Minibinder design against a Streptomyces SCP2 sterol-binding domain-containing protein

Target sequence: MALAETMKALQNKFNPSAAVGQDVTLGFDVLDEQAGGGKDYCLVIKDGSCDLREGRPPKPTCRFTMGSGLLEQIVAGRTDVAKEYKRNNVQARGDLAMLVKFGEFFPA

Starting binder, 74 residues: SDAEEDARLRRKVREAPTFSEALQYYIRYLKRQGGENADELILAALDILENSGEADEEDRRQLRVIRELYKIPD

Here is the predicted structure of the unmutated complex.
């Protein structure tokens, strides 16, 4: 699955009820394991909406770094970002509460 | 090698620009040291750091989040 399609699929799993009163930006630094490079995306979550953008946000609430294959597994519901953080497969920088909130925003 | 990776992690802890980043590298280091007891070692270290008096309030908040993550079974 192409990385852009994976990010769109993640956006489509968004649960608006979990984001009432929220104003956060989640950064994704995704390592393309097939091409040997990386690409940045972000999800801007505000008051029940989730907007997908390409690029590195200037000041995200939390920035996640992971491989594209792992992102696919997370989007498929086969694992979650908090579990993979504990396994050292996801790096997180910023407000680490977003590791827990991620599963609320994007339920399996 | 194992010695090279341990040295790399210790260097990353020293050079980290924030408490949160230093803590995350330290947790990786402790995982390498603890084997089957790694989660217990990590939780003990987090308790010590949370009560140290050197951590500011934001540092304590981050410690509590990580502590809760390591309490949750797979």
């Amino acid at each position: 699955m192409a990385l852009a399609e994976t990010m769109k699929a993640l956006q489509n799993k968004f649960n608006p009820s979990a984001a009432v009163g929220q104003d956060v930006t989640l950064g994704f630094d995704v390592l393309d394991e097939q091409a040997g490079g990386g690409k940045d995306y972000c999800l801007v979550i505000k008051d029940g909406s989730c907007d997908l953008r390409e690029g590195r946000p200037p000041k995200p609430t939390c920035r996640f770094t992971m491989g594209s294959g792992l992102l696919e597994q997370i989007v498929a519901g086969r694992t979650d970002v908090a579990k993979e953080y504990k396994r050292n497969n996801v790096q997180a920088r910023g407000d680490l509460a977003m590791l827990v909130k991620f599963g609320e925003f994007f339920p399996a | 090698s194992d010695a090279e990776e341990d040295a790399r992690l210790r260097r990353k802890v020293r050079e980290a620009p924030t408490f949160s980043e230093a803590l995350q590298y330290y947790i990786r280091y402790l995982k390498r040291q603890g084997g089957e007891n790694a989660d217990e070692l990590i939780l003990a270290a987090l308790d010590i750091l949370e009560n140290s008096g050197e951590a500011d309030e934001e540092d304590r908040r981050q410690l509590r989040v990580i502590r809760e993550l390591y309490k949750i079974p797979d």

The site comprised two helical stretches of the target, one bearing Ala82, Tyr85 and Lys86, the other Leu96, Ala97, Leu99 and Val100, plus the strand and loops between them, including Arg93 and Asp95. The binder faced it with helix 2, helix 4 and its C-terminal loop. All structures and binding effects described here came from computational prediction, not from measurement.

Step 1. The edit Ile66→Met changed a residue in binder helix 4 that lay against target Leu96. It was predicted to strengthen binding over the starting design and was kept. Methionine retained that contact and also reached target Tyr85, probably because its longer, flexible side chain could span both hydrophobic residues.

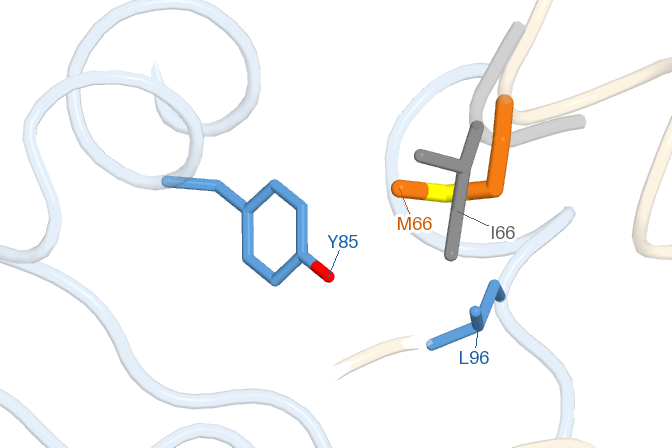
Binder edit Ile66→Met, with the old side chain in gray, the new one in orange, and target Tyr85 and Leu96 in blue. In every panel, a dashed line is a polar contact in that particular model; the text follows the consensus of the predictions, so the two can differ.

Step 2. Tyr70→Ala removed a ring in binder helix 4 that rested on target Lys86. The variant was inferior by the score, so tyrosine stayed. Ala70 made a backbone hydrogen bond to Lys86 while binder Leu69 lost its own. New contacts from binder Leu69 to target Leu99 and from binder Ile72 to target Ala82 apparently could not replace the ring's packing along the lysine.

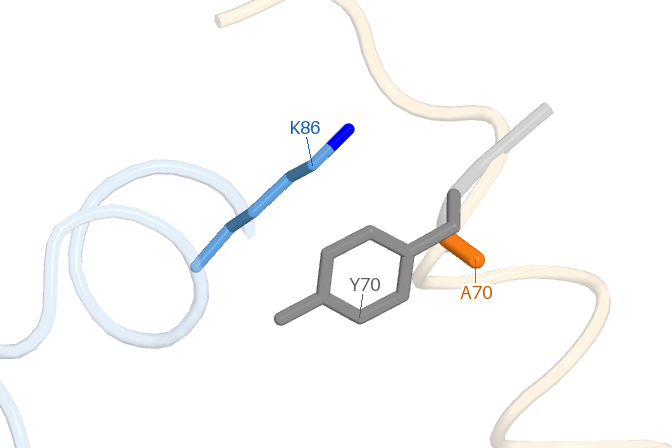
Binder edit Tyr70→Ala beside target Lys86.

Step 3. Binder Gln62, in helix 4, hydrogen-bonded to target Asp95 and the Leu96 backbone, and also packed against Leu96. Gln62→Trp was predicted to weaken binding greatly and was dropped. The complex could not be modelled reliably, leaving the new contacts unknown. The large indole may not have fitted where a slim amide had approached the target's backbone.

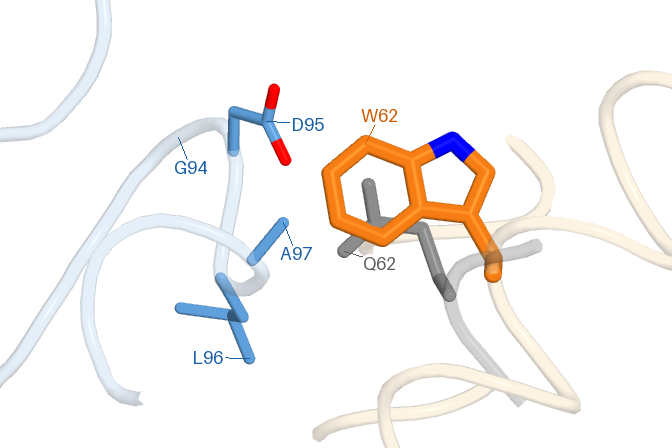
Binder edit Gln62→Trp with target Gly94, Asp95, Leu96 and Ala97.

Step 4. Gln62→Thr put a short polar residue in place of the same glutamine, next to target Asp95 and Leu96. The score was essentially unchanged, and glutamine remained. Threonine made no lasting contact with the target, suggesting that the glutamine's hydrogen bonds brought little net benefit and that tryptophan's problem had been bulk.

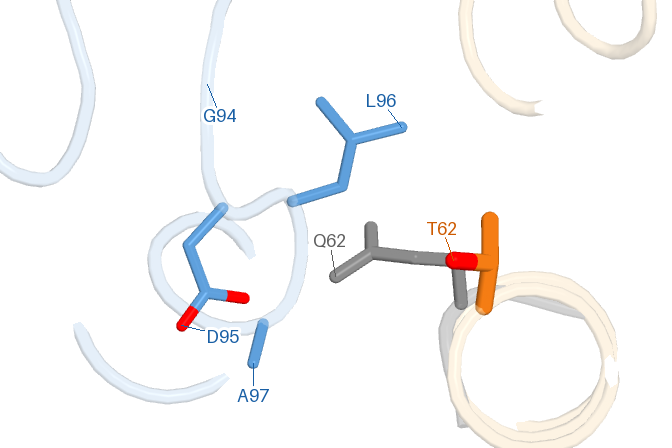
Binder edit Gln62→Thr with target Gly94, Asp95, Leu96 and Ala97.

Step 5. Met66→Phe placed an aromatic ring where the binder's methionine spanned target Tyr85 and Leu96. By the score it was inferior to the best design so far, and it was discarded. Phenylalanine touched both residues and binder Leu69 reached target Leu99, but binder Gln62 lost its hydrogen bond to the Leu96 backbone. Methionine perhaps adapted to this space better than either a rigid ring or a branched isoleucine.

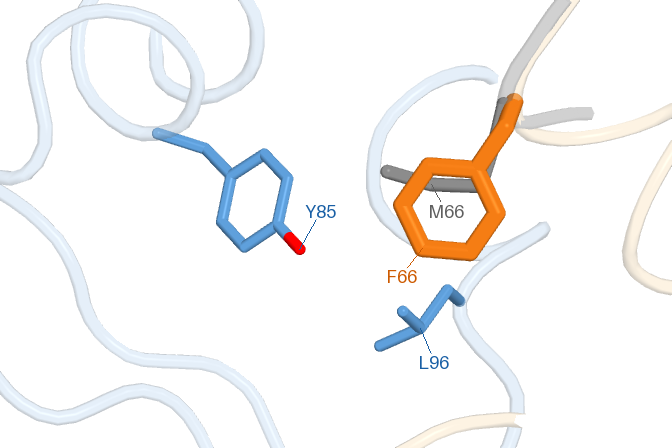
Binder edit Met66→Phe near target Tyr85 and Leu96.

Step 6. Leu69→Ile moved the side-chain branch of a residue in binder helix 4 that contacted target Tyr85 and Lys86 and hydrogen-bonded to the lysine through its backbone. The edit was predicted to strengthen binding greatly and was carried forward. Isoleucine lost that bond but kept the packing and added target Leu99. Elsewhere, binder Lys31 gained a hydrogen bond to target Asn88, binder Asp39 a salt bridge to target Lys86, and binder Ile72 a contact with target Ala82. The new shape may have seated the whole binder better.

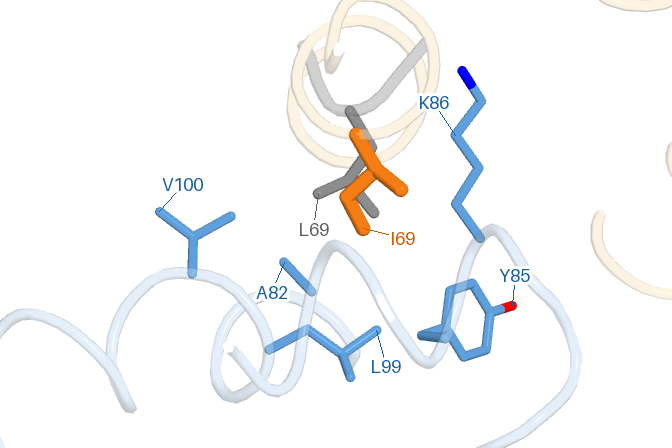
Binder edit Leu69→Ile among target Ala82, Tyr85, Lys86, Leu99 and Val100.

Step 7. In binder helix 2, Glu21→Pro replaced a residue that then only grazed target Arg93. The result was far inferior by the score and was not kept. Proline had no persistent target contact, and neighbouring binder Ser20 came away from target Leu96. Proline may have distorted the local backbone, and losing a negative charge near the arginine could also have mattered.

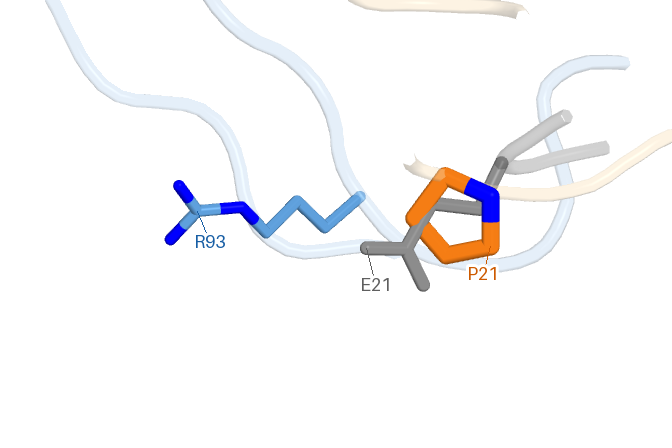
Binder edit Glu21→Pro beside target Arg93.

Step 8. Lys31→Ala shortened a side chain in binder helix 2 that hydrogen-bonded to target Asn88 and the Lys86 backbone. Predicted binding stayed about level, and the edit was not adopted. Alanine did not engage the target, so those bonds seemed dispensable, as often happens when water can satisfy the same groups.

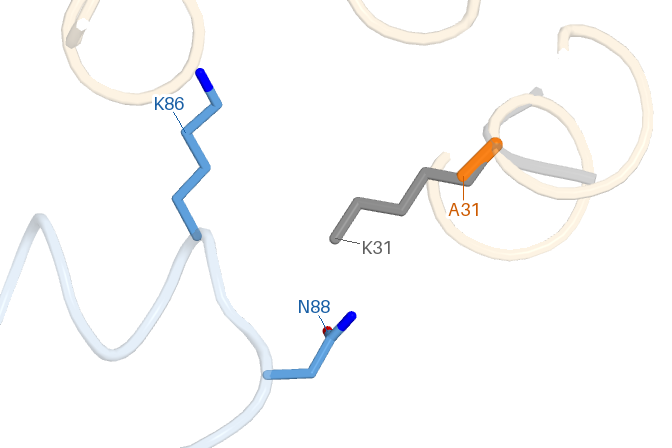
Binder edit Lys31→Ala with target Lys86 and Asn88.

Step 9. Binder Gln24, also in helix 2, hydrogen-bonded to target Tyr85 and leaned on Leu96. Gln24→Val was predicted to weaken binding sharply, so glutamine was retained. Valine only brushed Tyr85. It probably lacked both the reach to pack here and a polar group to pair with the tyrosine hydroxyl.

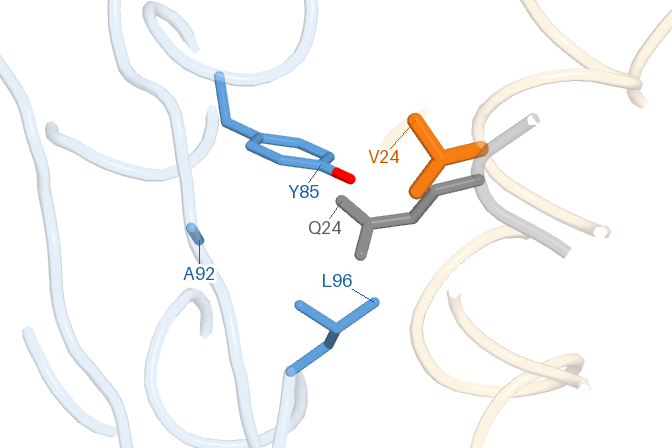
Binder edit Gln24→Val with target Tyr85, Ala92 and Leu96.

Step 10. Val65→Ala trimmed a residue in binder helix 4 that sat against target Leu96 and Ala97. Far superior by the score, the variant became the best design so far. Alanine touched target Val100 instead, while binder Gln62 gained packing against target Asp95 and Leu96, and binder Ile69 against target Ala82. The smaller side chain likely let the helix settle closer, outweighing the loss of binder Lys31's hydrogen bonds and of the salt bridge from binder Arg61 to Asp95.

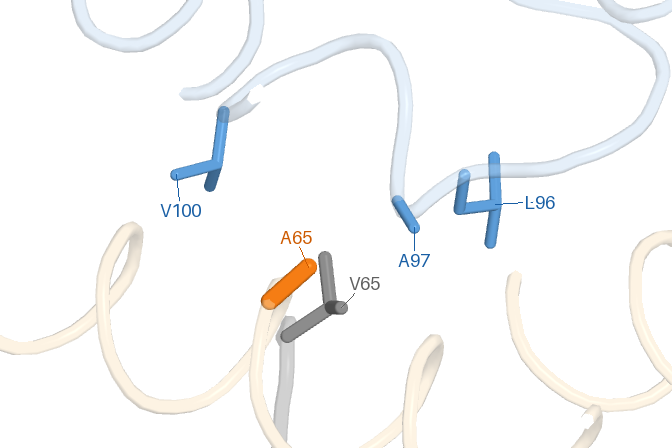
Binder edit Val65→Ala facing target Leu96, Ala97 and Val100.

Step 11. Leu23→Phe enlarged a residue in binder helix 2 that had only marginal contact with target Leu96. A large weakening of binding was predicted, and leucine stayed. Phenylalanine found no stable partner on the target. Binder Ser20 lost its hydrogen bond to the target Gly94 backbone and binder Ala65 left target Val100, although binder Lys31, Arg61 and Ile69 gained contacts. The ring may have acted indirectly, by shifting the binder's helices.

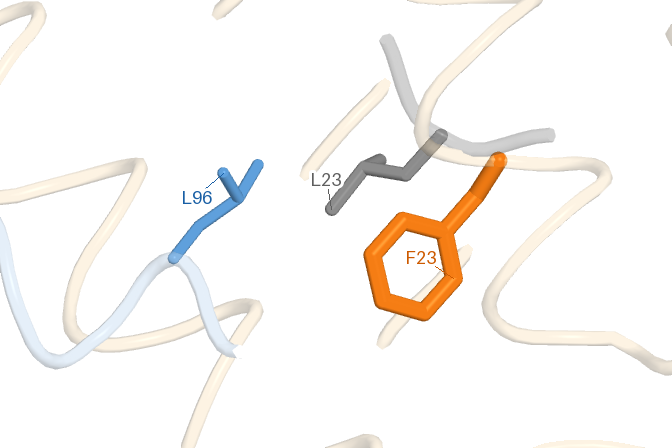
Binder edit Leu23→Phe near target Leu96.

Step 12. At the binder's C-terminus, Asp74→Asn neutralised a side chain that formed a salt bridge with target Lys86. The score hardly moved, and aspartate remained. Asparagine hydrogen-bonded to the same lysine, which appeared to be enough at this chain end.

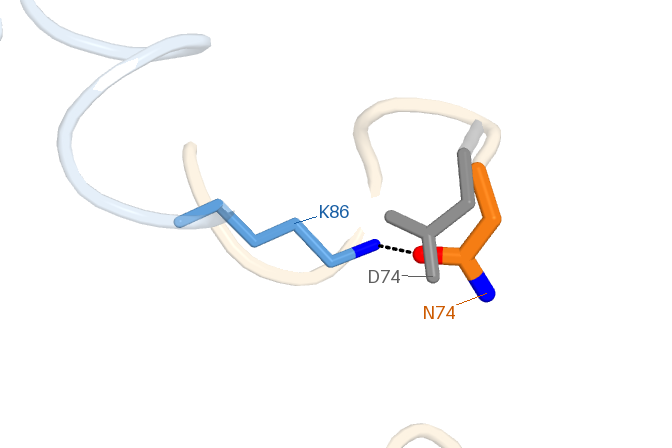
Binder edit Asp74→Asn beside target Lys86.

Step 13. Ile72→Val shortened a binder loop residue that touched target Ala82 and Lys83 and made a backbone hydrogen bond to Lys86. It was neither superior nor inferior by the score and was not taken forward. Valine kept only the backbone bond, and a salt bridge from binder Glu21 to target Arg93 also disappeared. Neither that bridge nor the loop's packing seemed essential.

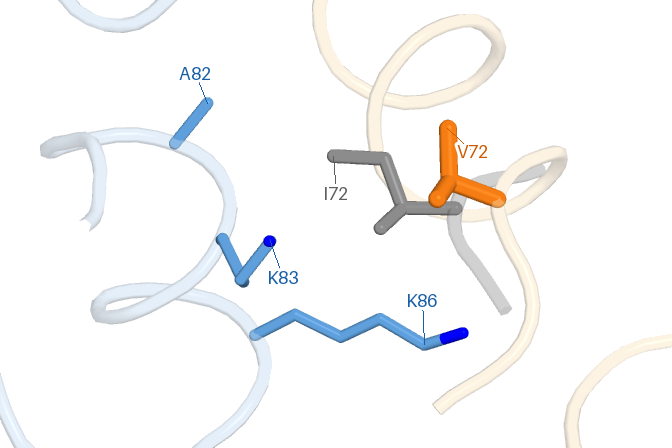
Binder edit Ile72→Val with target Ala82, Lys83 and Lys86.

Step 14. Ala65→Ile put a larger, branched residue where the binder's alanine met target Val100. This was predicted to weaken binding greatly and was set aside. Like the earlier valine, isoleucine lay on target Leu96 and Ala97, and the polar contacts of binder Lys31 and Arg61 returned. Binder Gln62 lost its packing and binder Ser20 its hydrogen bond to target Gly94, supporting the idea that bulk here held the helix away.

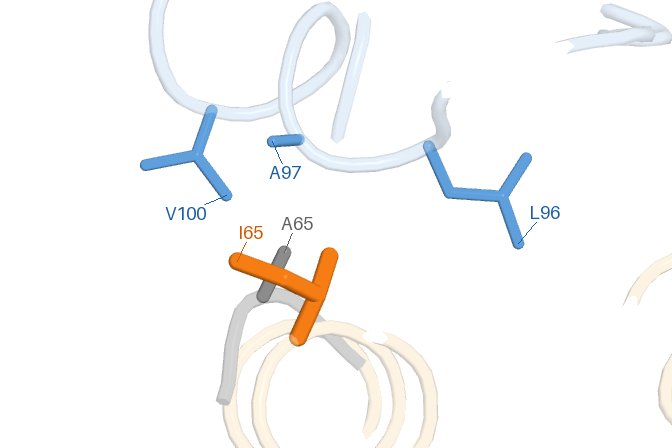
Binder edit Ala65→Ile facing target Leu96, Ala97 and Val100.

Step 15. Ile69→Leu restored the binder's original residue at a position now contacting target Ala82, Tyr85, Lys86 and Leu99. The variant was far inferior by the score, so isoleucine stayed. Leucine touched the same residues and regained the backbone hydrogen bond to Lys86, but binder Ile72 lost contact with target Ala82 and Lys83. Since a similar loss was tolerated in step 13, the contacts alone did not explain the drop; closeness of fit may have.

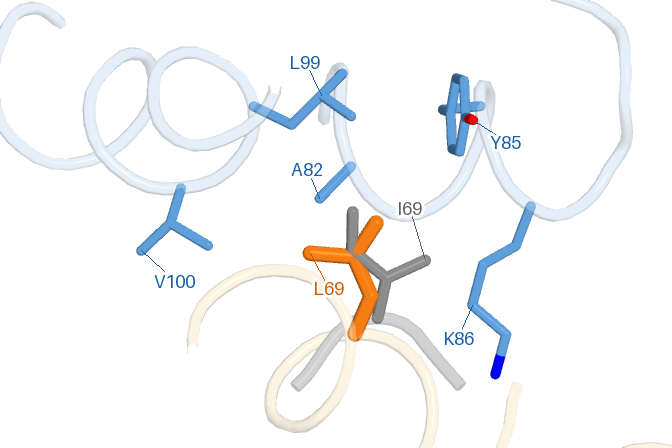
Binder edit Ile69→Leu among target Ala82, Tyr85, Lys86, Leu99 and Val100.

Step 16. Glu68→Asn gave binder helix 4 a shorter, neutral residue where glutamate rested against target Val100. Binding was predicted to weaken greatly, and the edit was rejected. No trustworthy bound arrangement emerged, so the cause was uncertain. Asparagine's shorter reach, lack of charge or poorer helix-forming tendency could each have contributed.

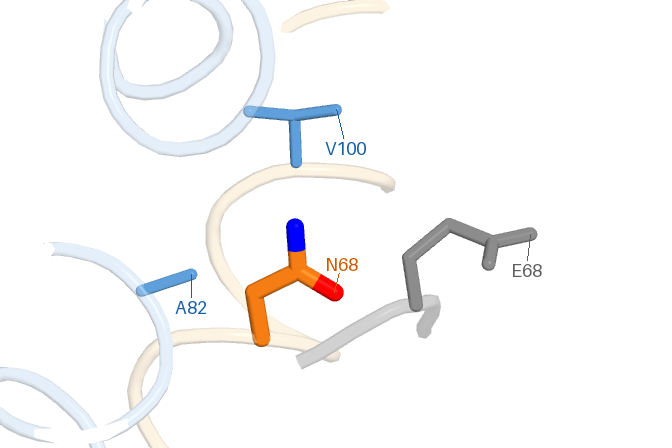
Binder edit Glu68→Asn, overlaid on the earlier design's pose, with target Ala82 and Val100.

The best design overall combined Ile66→Met, Leu69→Ile and Val65→Ala. It was far superior to the start by the score, and its interface was predicted with confidence.

Final binder sequence: SDAEEDARLRRKVREAPTFSEALQYYIRYLKRQGGENADELILAALDILENSGEADEEDRRQLRAMREIYKIPD

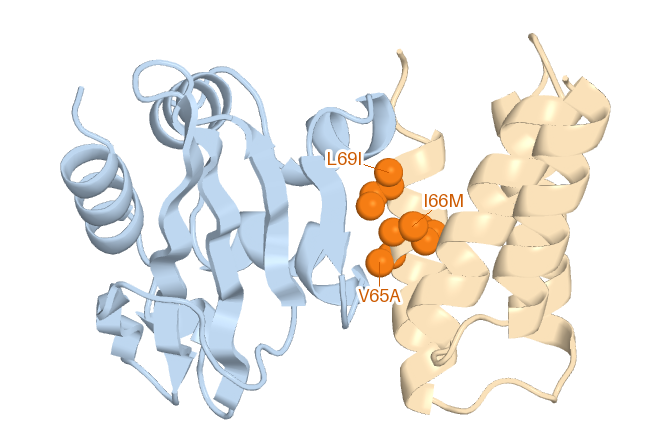
The whole final complex, with the target in pale blue, the binder in pale orange and side chains that differ from the start as orange spheres.

The predictions favored a binder whose helix 4 fitted closely against the target's hydrophobic surface of Tyr85, Leu96, Leu99 and Val100. Among the residues tried, that meant a small alanine at binder position 65, a flexible methionine at 66 and a β-branched isoleucine at 69, flanked by Glu68 against target Val100 and Tyr70 against target Lys86. In binder helix 2, they favored the long, polar Gln24, which hydrogen-bonded to target Tyr85 and the Ala92 backbone in the final model.

Other contacts appeared less important, since the binder tolerated alanine at 31, threonine at 62, valine at 72 and asparagine at 74 as single edits. The changes to avoid, by these predictions, were added bulk at binder position 65, leucine at 69, aromatic rings at 23, 62 or 66, proline at 21, and the shorter replacements tried at 24, 68 and 70.